Reshaping a nanobody against a bacterial carbohydrate-binding protein

The starting design is a 125-residue nanobody that uses two loops, CDR2 and CDR3, to contact a carbohydrate-binding protein from Gammaproteobacteria. Every structure and binding effect here comes from computation, with no laboratory measurement behind it.

Target sequence, possibly a single domain: MKHANHKSSSNNNNNNNNNNLQSTTNPGVSAWQVNTAYTAGQLVTYNGKTYKCLQPHTSLAGWEPSNVPALWQLQ

Starting nanobody: QVQLVESGGGLVQTGGSLRLSCAASGRTSSIKATGWFRQAPGKEREFVSSIVWIGDITFYANSVKGRFTISRDNAKNTVYLQMNSLKAEDTAVYYCAADTSNNGILTSESDVDYWGQGTQVTVSS

Predicted complex (target, then binder):
């Protein structure tokens, strides 16, 4: 049977990982993706953790936040 | 193979400026990042600065932030290190380094595939 509950709540489509991390709440934090432009201060999730972008860049393969502390600060 | 040739080193007084150049030749299409490391006598070689060739993203060691600026001239396959407000502690041999096989985030010696010969920078008071 279909389980699919595809109702997105309103403005929060960007919270793709929905880890329910309560870092005192992370609404709108999207999962890190390759080939995606990021701005300084922007938050992403990756493997259950939240990282902050340290400088503007477009991500490449191999630049996952856990691998590149020069671009991503673990929160 | 990639060859890296540094130039621009020399003797300068405290507070002065120098610009280092690193010209790359050979299989330059394989280069993902170029950077600078330095080694003072009796010390281990340490990261100074680097630039990713796609997007010109830059990195700096904390000891040089605000004083050193790395930049790249795409047409000449050349990377520059502008060094301002030089201190005696900046005295070292400066080595150009290239990453061709890793991810282009060149901040450690383990990321280096090719080294230049080094150029001496001496800061006197």
């Amino acid at each position: 049977m279909k389980h699919a509950n595809h109702k997105s709540s309103s403005n929060n489509n960007n919270n793709n990982n929905n880890n329910n991390l309560q870092s005192t709440t992370n609404p709108g934090v999207s999962a890190w993706q390759v080939n995606t432009a990021y701005t300084a201060g922007q938050l992403v999730t990756y493997n259950g953790k939240t990282y902050k972008c340290l400088q503007p860049h477009t991500s490449l393969a191999g630049w996952e936040p856990s691998n590149v502390p020069a671009l991503w600060q673990l929160q | 193979q990639v060859q890296l040739v540094e130039s621009g080193g020399g003797l300068v007084q405290t507070g002065g400026s120098l610009r280092l150049s690193c010209a790359a030749s050979g299989r330059t299409s394989s280069i993902k990042a170029t950077g600078w490391f330095r080694q003072a006598p009796g010390k281990e070689r340490e990261f100074v600065s680097s630039i990713v060739w796609i997007g010109d993203i830059t990195f700096y060691a904390n000891s040089v932030k605000g004083r050193f600026t790395i930049s790249r001239d795409n047409a000449k396959n050349t990377v520059y290190l502008q060094m301002n407000s030089l201190k005696a502690e900046d005295t070292a041999v400066y080595y150009c380094a290239a990453d061709t096989s890793n991810n282009g985030i060149l901040t450690s010696e383990s990321d280096v595939d090719y080294w230049g010969q080094g150029t001496q920078v001496t800061v006197s008071s």

Residues are numbered sequentially along each chain, not by an antibody scheme. In CDR2, the nanobody's V52 and I57 lie against the target's W63, and I57 also meets the target's H57. The nanobody's T58 makes a backbone hydrogen bond to target Q55, while its F59 rests on target A70 and L71. From CDR3, N103 hydrogen-bonds to the backbone of target G62, lies against W63 and makes a backbone hydrogen bond to it. Nearby, the nanobody's I105 covers target W63 and V68. All substitutions are in the nanobody, and each design is built from and compared with the best design so far.

The first design combines I57F, F59Y and I105V, changing the side chains that cover the target's H57, W63, V68, A70 and L71. It is predicted to bind much more weakly and has no reliable placement on the target. Extra bulk in CDR2 or the shorter valine in CDR3 could each spoil the fit.

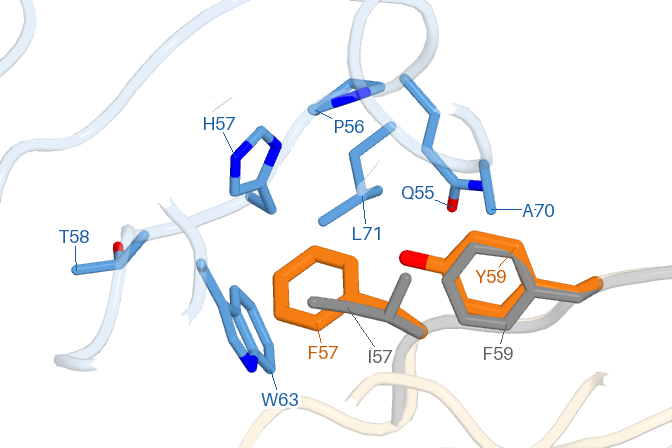
I57F and F59Y are overlaid on the earlier pose near target H57, W63, A70 and L71, with old side chains gray, new ones orange and target residues blue. Only one of the repeated predictions is pictured each time, with dashes for its possible hydrogen bonds; the discussion ignores those that don't recur across predictions.

I57Q makes the residue against target H57 and W63 polar, and T107S trims a CDR3 residue that grazes target A70. This pair comes out behind in the prediction, with an uncertain binding position. Glutamine may be a poorer partner for those rings than isoleucine.

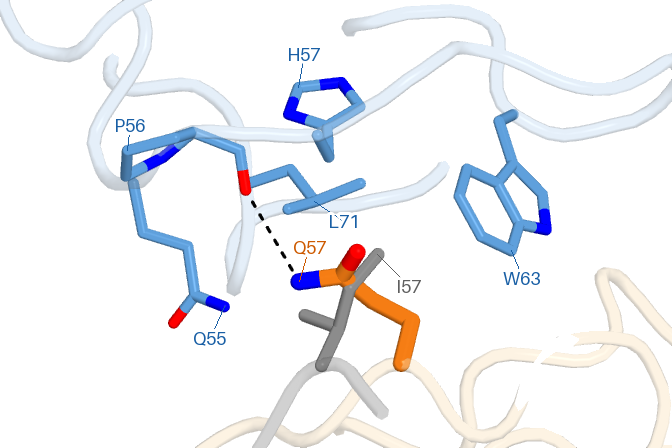
I57Q is shown beside target H57, W63 and L71.

Next come V52W, T58E and N103H, at residues touching target W63, Q55 and G62. The modelled interaction gets much weaker, and no trustworthy pose emerges. Tryptophan may be too large for valine's place against W63, though the other substitutions could also contribute.

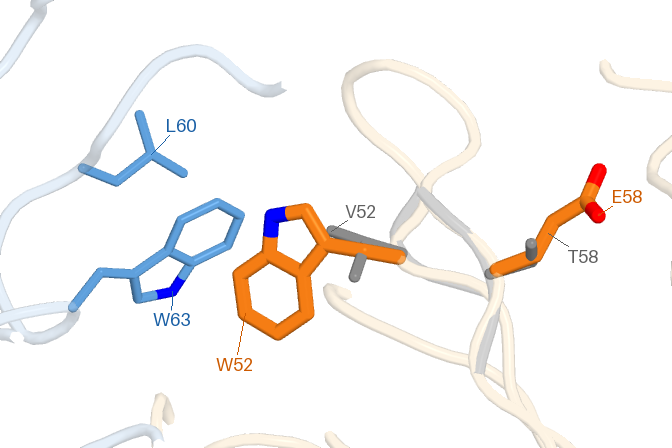
V52W and T58E are overlaid on the earlier pose near target L60 and W63.

G55D adds a side chain to a CDR2 position with no steady contact, while N103I replaces the asparagine bonded to target G62 and W63. The design is predicted to bind more tightly and becomes the best design so far. The new D55 only brushes W63. I103 gives up the hydrogen bond to G62 but lies against both target residues and keeps the backbone bond to W63. Nonpolar contact may compensate for the lost bond, although the gain cannot be assigned to either substitution alone.

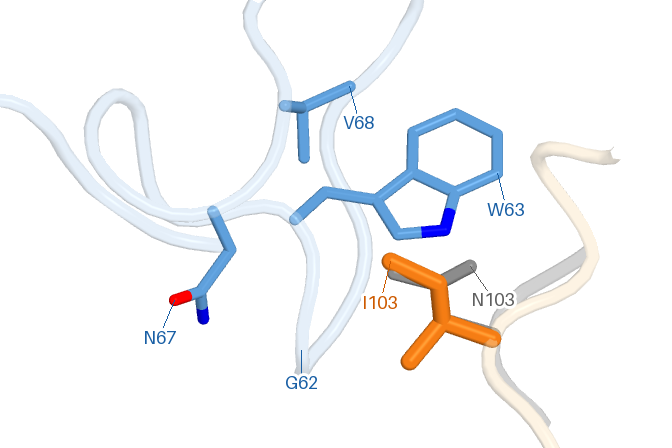
N103I is shown with target G62, W63, N67 and V68.

I57V shortens the side chain on target H57 and W63, and I103F enlarges the one on G62 and W63. Together they are predicted to be strongly deleterious. V57 loses both rings and merely grazes target Q55, while F103 lies on G62 and N67, retaining its backbone bond. The nanobody's F59 and T107 gain contact with target Q55 and A70 respectively, but its I54 leaves target L60. Reduced coverage of W63 is a plausible cause.

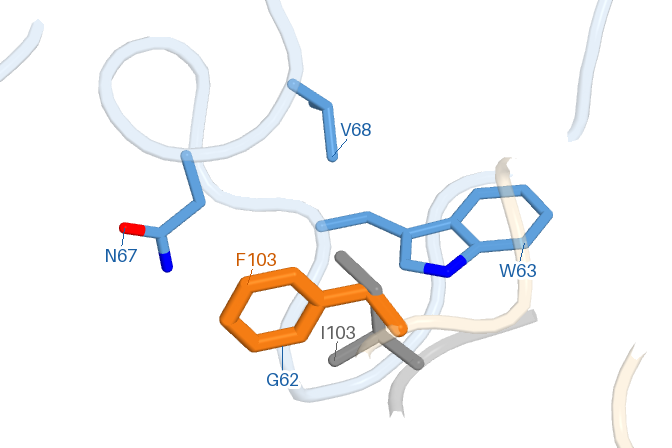
I103F appears among target G62, W63, N67 and V68.

The trio I54Q, T58V and I103V alters residues touching target L60, Q55, and G62 and W63, respectively. It falls far behind in the prediction. Yet all three keep their partners, and the nanobody's I105 even reaches target L71, so the contacts do not explain the drop.

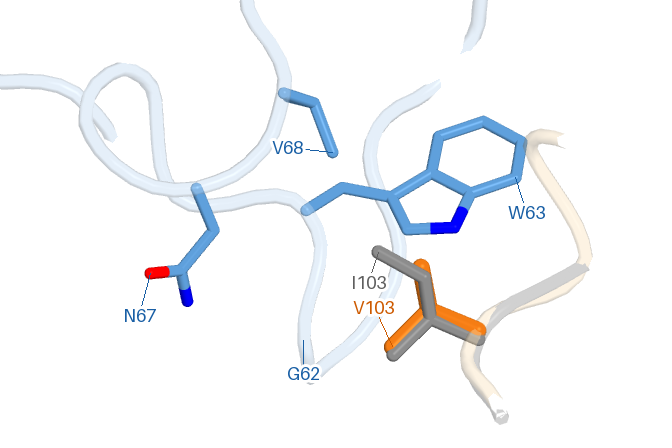
I103V is drawn next to target G62 and W63.

I57L reshapes the side chain on target H57 and W63, D99L changes a CDR3 residue with no steady contact, and I103N restores asparagine beside G62 and W63. The modelled interaction gets stronger, and all three are carried forward. L57 keeps both rings and adds target L71, while the nanobody's F59 gains target Q55 and its I105 gains L71. L99 makes no lasting contact, and N103 holds W63 without regaining its bond to G62. Leucine, which branches farther from the backbone than isoleucine, may fit this patch better, though its effect is not isolated.

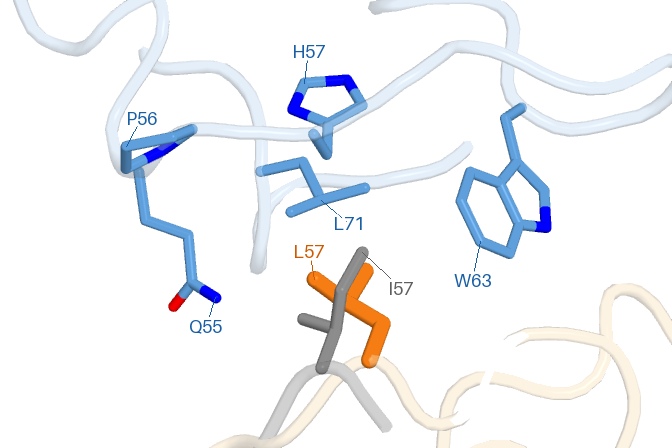
I57L is shown with target H57, W63 and L71.

L57R and T58D put charges at the leucine covering target H57, W63 and L71 and the threonine bonded to Q55. Predicted binding is much weaker, and the nanobody cannot be placed with confidence. Burying a charge against that largely nonpolar patch would probably be costly.

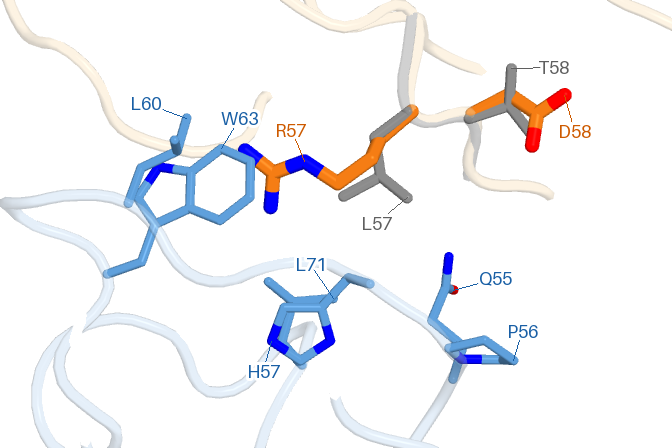
L57R and T58D are overlaid on the earlier pose near target Q55, H57, W63 and L71.

D55K reverses a charge that skims target T58, L60 and W63. It comes with F59L, at the ring on target Q55, A70 and L71, and I105R, at the residue on W63, V68 and L71. The design comes out far behind in the prediction, without a dependable pose. Arginine seems poorly suited to such hydrophobic neighbors, and leucine lacks phenylalanine's broad face.

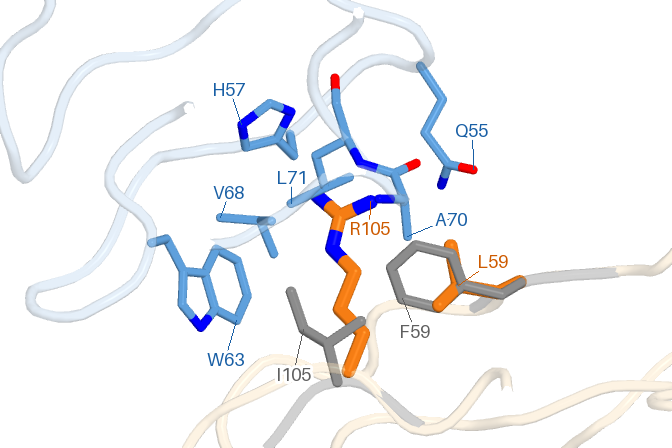
I105R and F59L are overlaid on the earlier pose near target W63, V68, A70 and L71.

I54V shortens a residue that now only grazes target L60, L99D restores aspartate away from the interface, and N103L replaces the asparagine on target W63. The combination is predicted to be beneficial, giving a new best design so far. V54 still brushes L60, and D99 has no steady partner. L103 keeps the backbone bond to W63 and now lies against target G62 and the helical N67. This is the clearest change in contacts and may account for the gain, but the other substitutions could share in it.

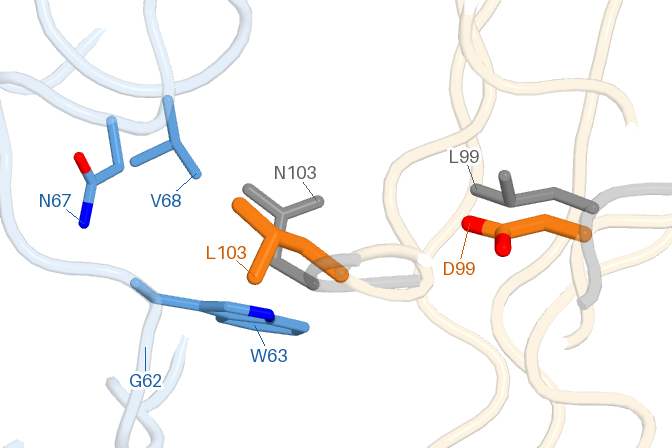
N103L is shown beside target G62, W63 and N67 in the design that also carries L99D.

L57D and F59V change the CDR2 residues spanning target Q55, H57, W63, A70 and L71, while L103I changes the one on G62 and N67. The modelled interaction weakens sharply, leaving the pose unresolved. Isoleucine at 103 was tolerated earlier, so suspicion falls mainly on the lost hydrophobic surface in CDR2.

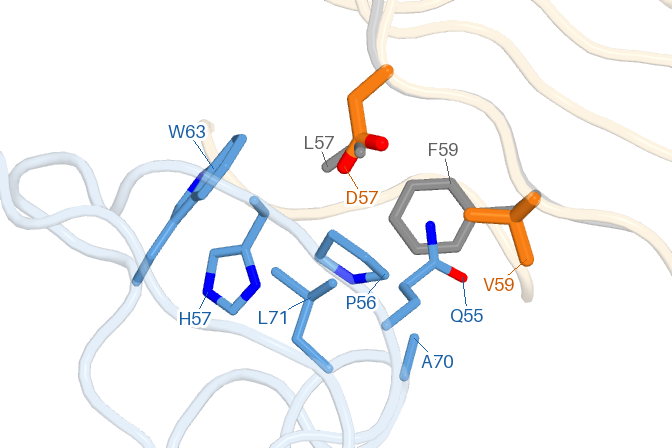
L57D and F59V are overlaid on the earlier pose near target H57, W63, A70 and L71.

V52L enlarges a residue on target W63, D55R replaces one that skims target T58 and W63, and L103V shortens the one on G62 and N67. This design is predicted to bind far more weakly. Even so, L52 stays on W63, R55 hydrogen-bonds to the target's T58 backbone and lies on L60 and W63, and L57 gains target Q55. V103 trades contact with N67 for W63. The contacts offer no clear explanation, a reminder that added contacts need not improve a design.

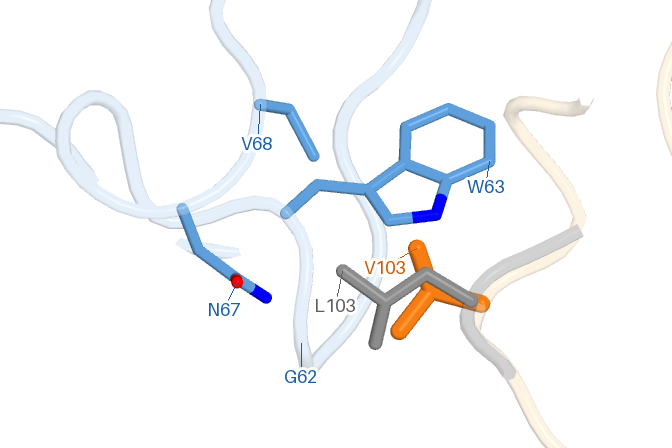
L103V is drawn with target G62, W63 and N67.

T58S removes a methyl group from the residue bonded to target Q55, and I105L rearranges the side chain on W63, V68 and L71. The pair is predicted to be deleterious. Both keep their partners, and L57 adds target Q55, so the cause is not evident from the contacts. Threonine and isoleucine both branch next to the backbone, which might help hold these loops in shape.

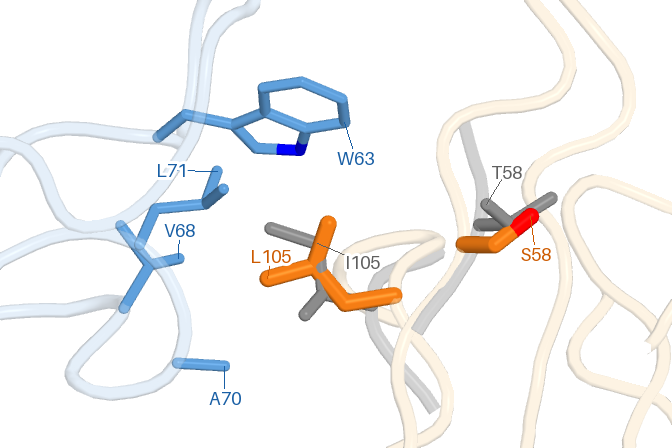
I105L is shown near target W63, V68 and L71 in the design that also carries T58S.

L57Y, F59T and L103K replace the leucine on target H57, W63 and L71, the ring on Q55, A70 and L71, and the leucine on G62 and N67. The prediction puts this design far behind and finds no convincing pose. Each substitution adds polarity and changes shape, so any could disrupt the packing.

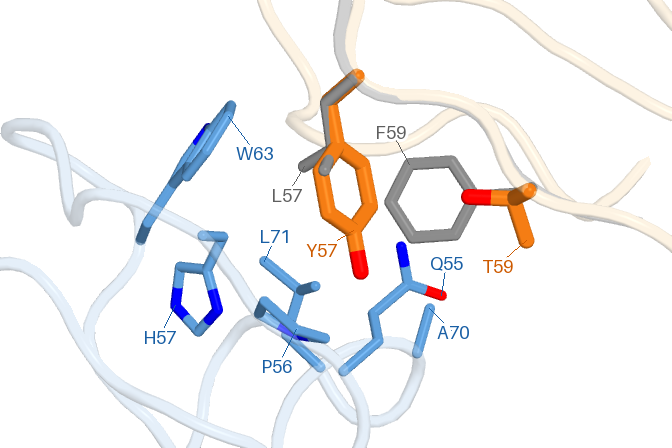
L57Y and F59T are overlaid on the earlier pose near target H57, W63, A70 and L71.

V52H, F59W and I105F bring larger rings to positions that together touch target Q55, W63, V68, A70 and L71. Binding is predicted to be much weaker, with the nanobody's placement in doubt. Crowding is a reasonable guess, since these residues already lie against the target.

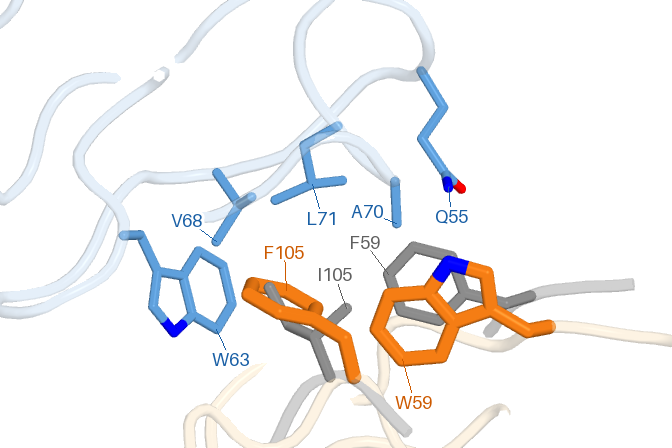
I105F and F59W are shown near target W63, V68, A70 and L71.

V52F enlarges the valine on target W63, while V54A and T107N alter light contacts with L60 and A70. The modelled interaction gets far weaker and yields no reliable arrangement. Every design with a larger residue at 52 has fared badly in the prediction, hinting at limited room, though each carried other changes.

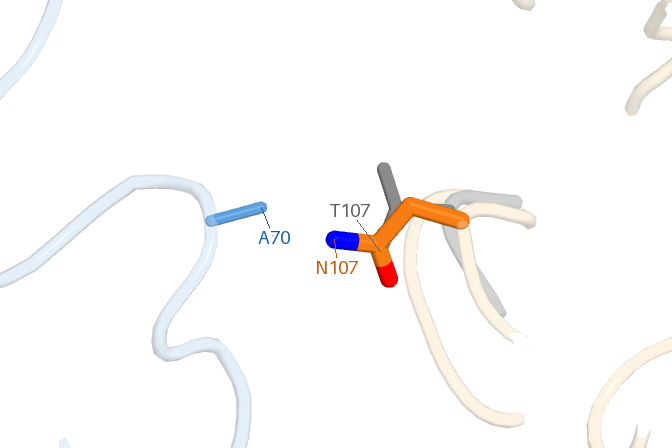
T107N is overlaid on the earlier pose beside target A70.

T58S, F59M and I105E change the residue bonded to target Q55, the ring on Q55, A70 and L71, and the isoleucine on W63, V68 and L71. They are predicted to be highly deleterious, and no credible pose is found. Glutamate would bring a charge into a hydrophobic patch, while methionine cannot reproduce a flat ring.

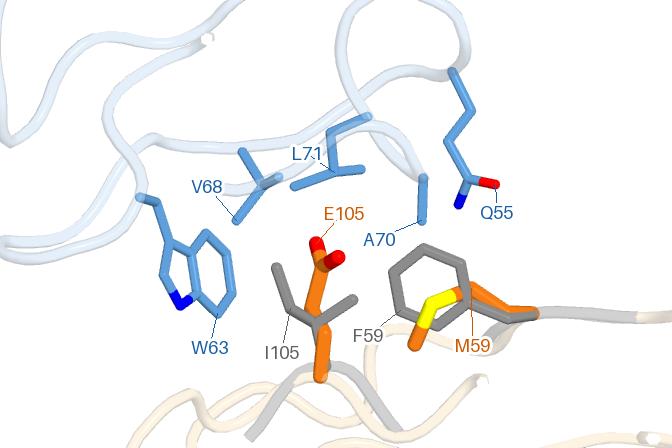
I105E and F59M are overlaid on the earlier pose near target W63, V68, A70 and L71.

The best design overall carries I54V, G55D, I57L and N103L relative to the start. It is predicted to bind much more tightly than the starting nanobody, and its interface is modelled with confidence.

Final nanobody: QVQLVESGGGLVQTGGSLRLSCAASGRTSSIKATGWFRQAPGKEREFVSSIVWVDDLTFYANSVKGRFTISRDNAKNTVYLQMNSLKAEDTAVYYCAADTSNLGILTSESDVDYWGQGTQVTVSS

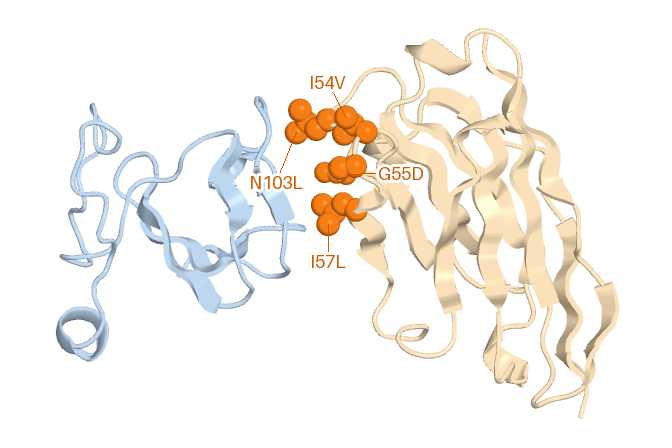
The final complex shows the target in pale blue and the nanobody in pale orange, with side chains that differ from the start as orange spheres.

The predictions favor a closely fitted, mostly hydrophobic surface around the target's W63 and L71. On the nanobody, that means a small valine at 52 against W63, leucine at 57 across target H57, W63 and L71, phenylalanine at 59 over Q55, A70 and L71, and isoleucine at 105 on W63, V68 and L71. Backbone hydrogen bonds from the nanobody's T58 to target Q55 and from its position 103 to W63 complete the interface. Position 103 accepts asparagine or isoleucine, but the leading design has leucine reaching target G62 and N67.

The predictions disfavor charged or polar residues at nanobody positions 57 and 105, extra bulk at 52, and replacing T58 or F59. Valine at 103 also appears only in designs that fall far behind. Because every design changes several residues at once, these preferences are inferences from combinations.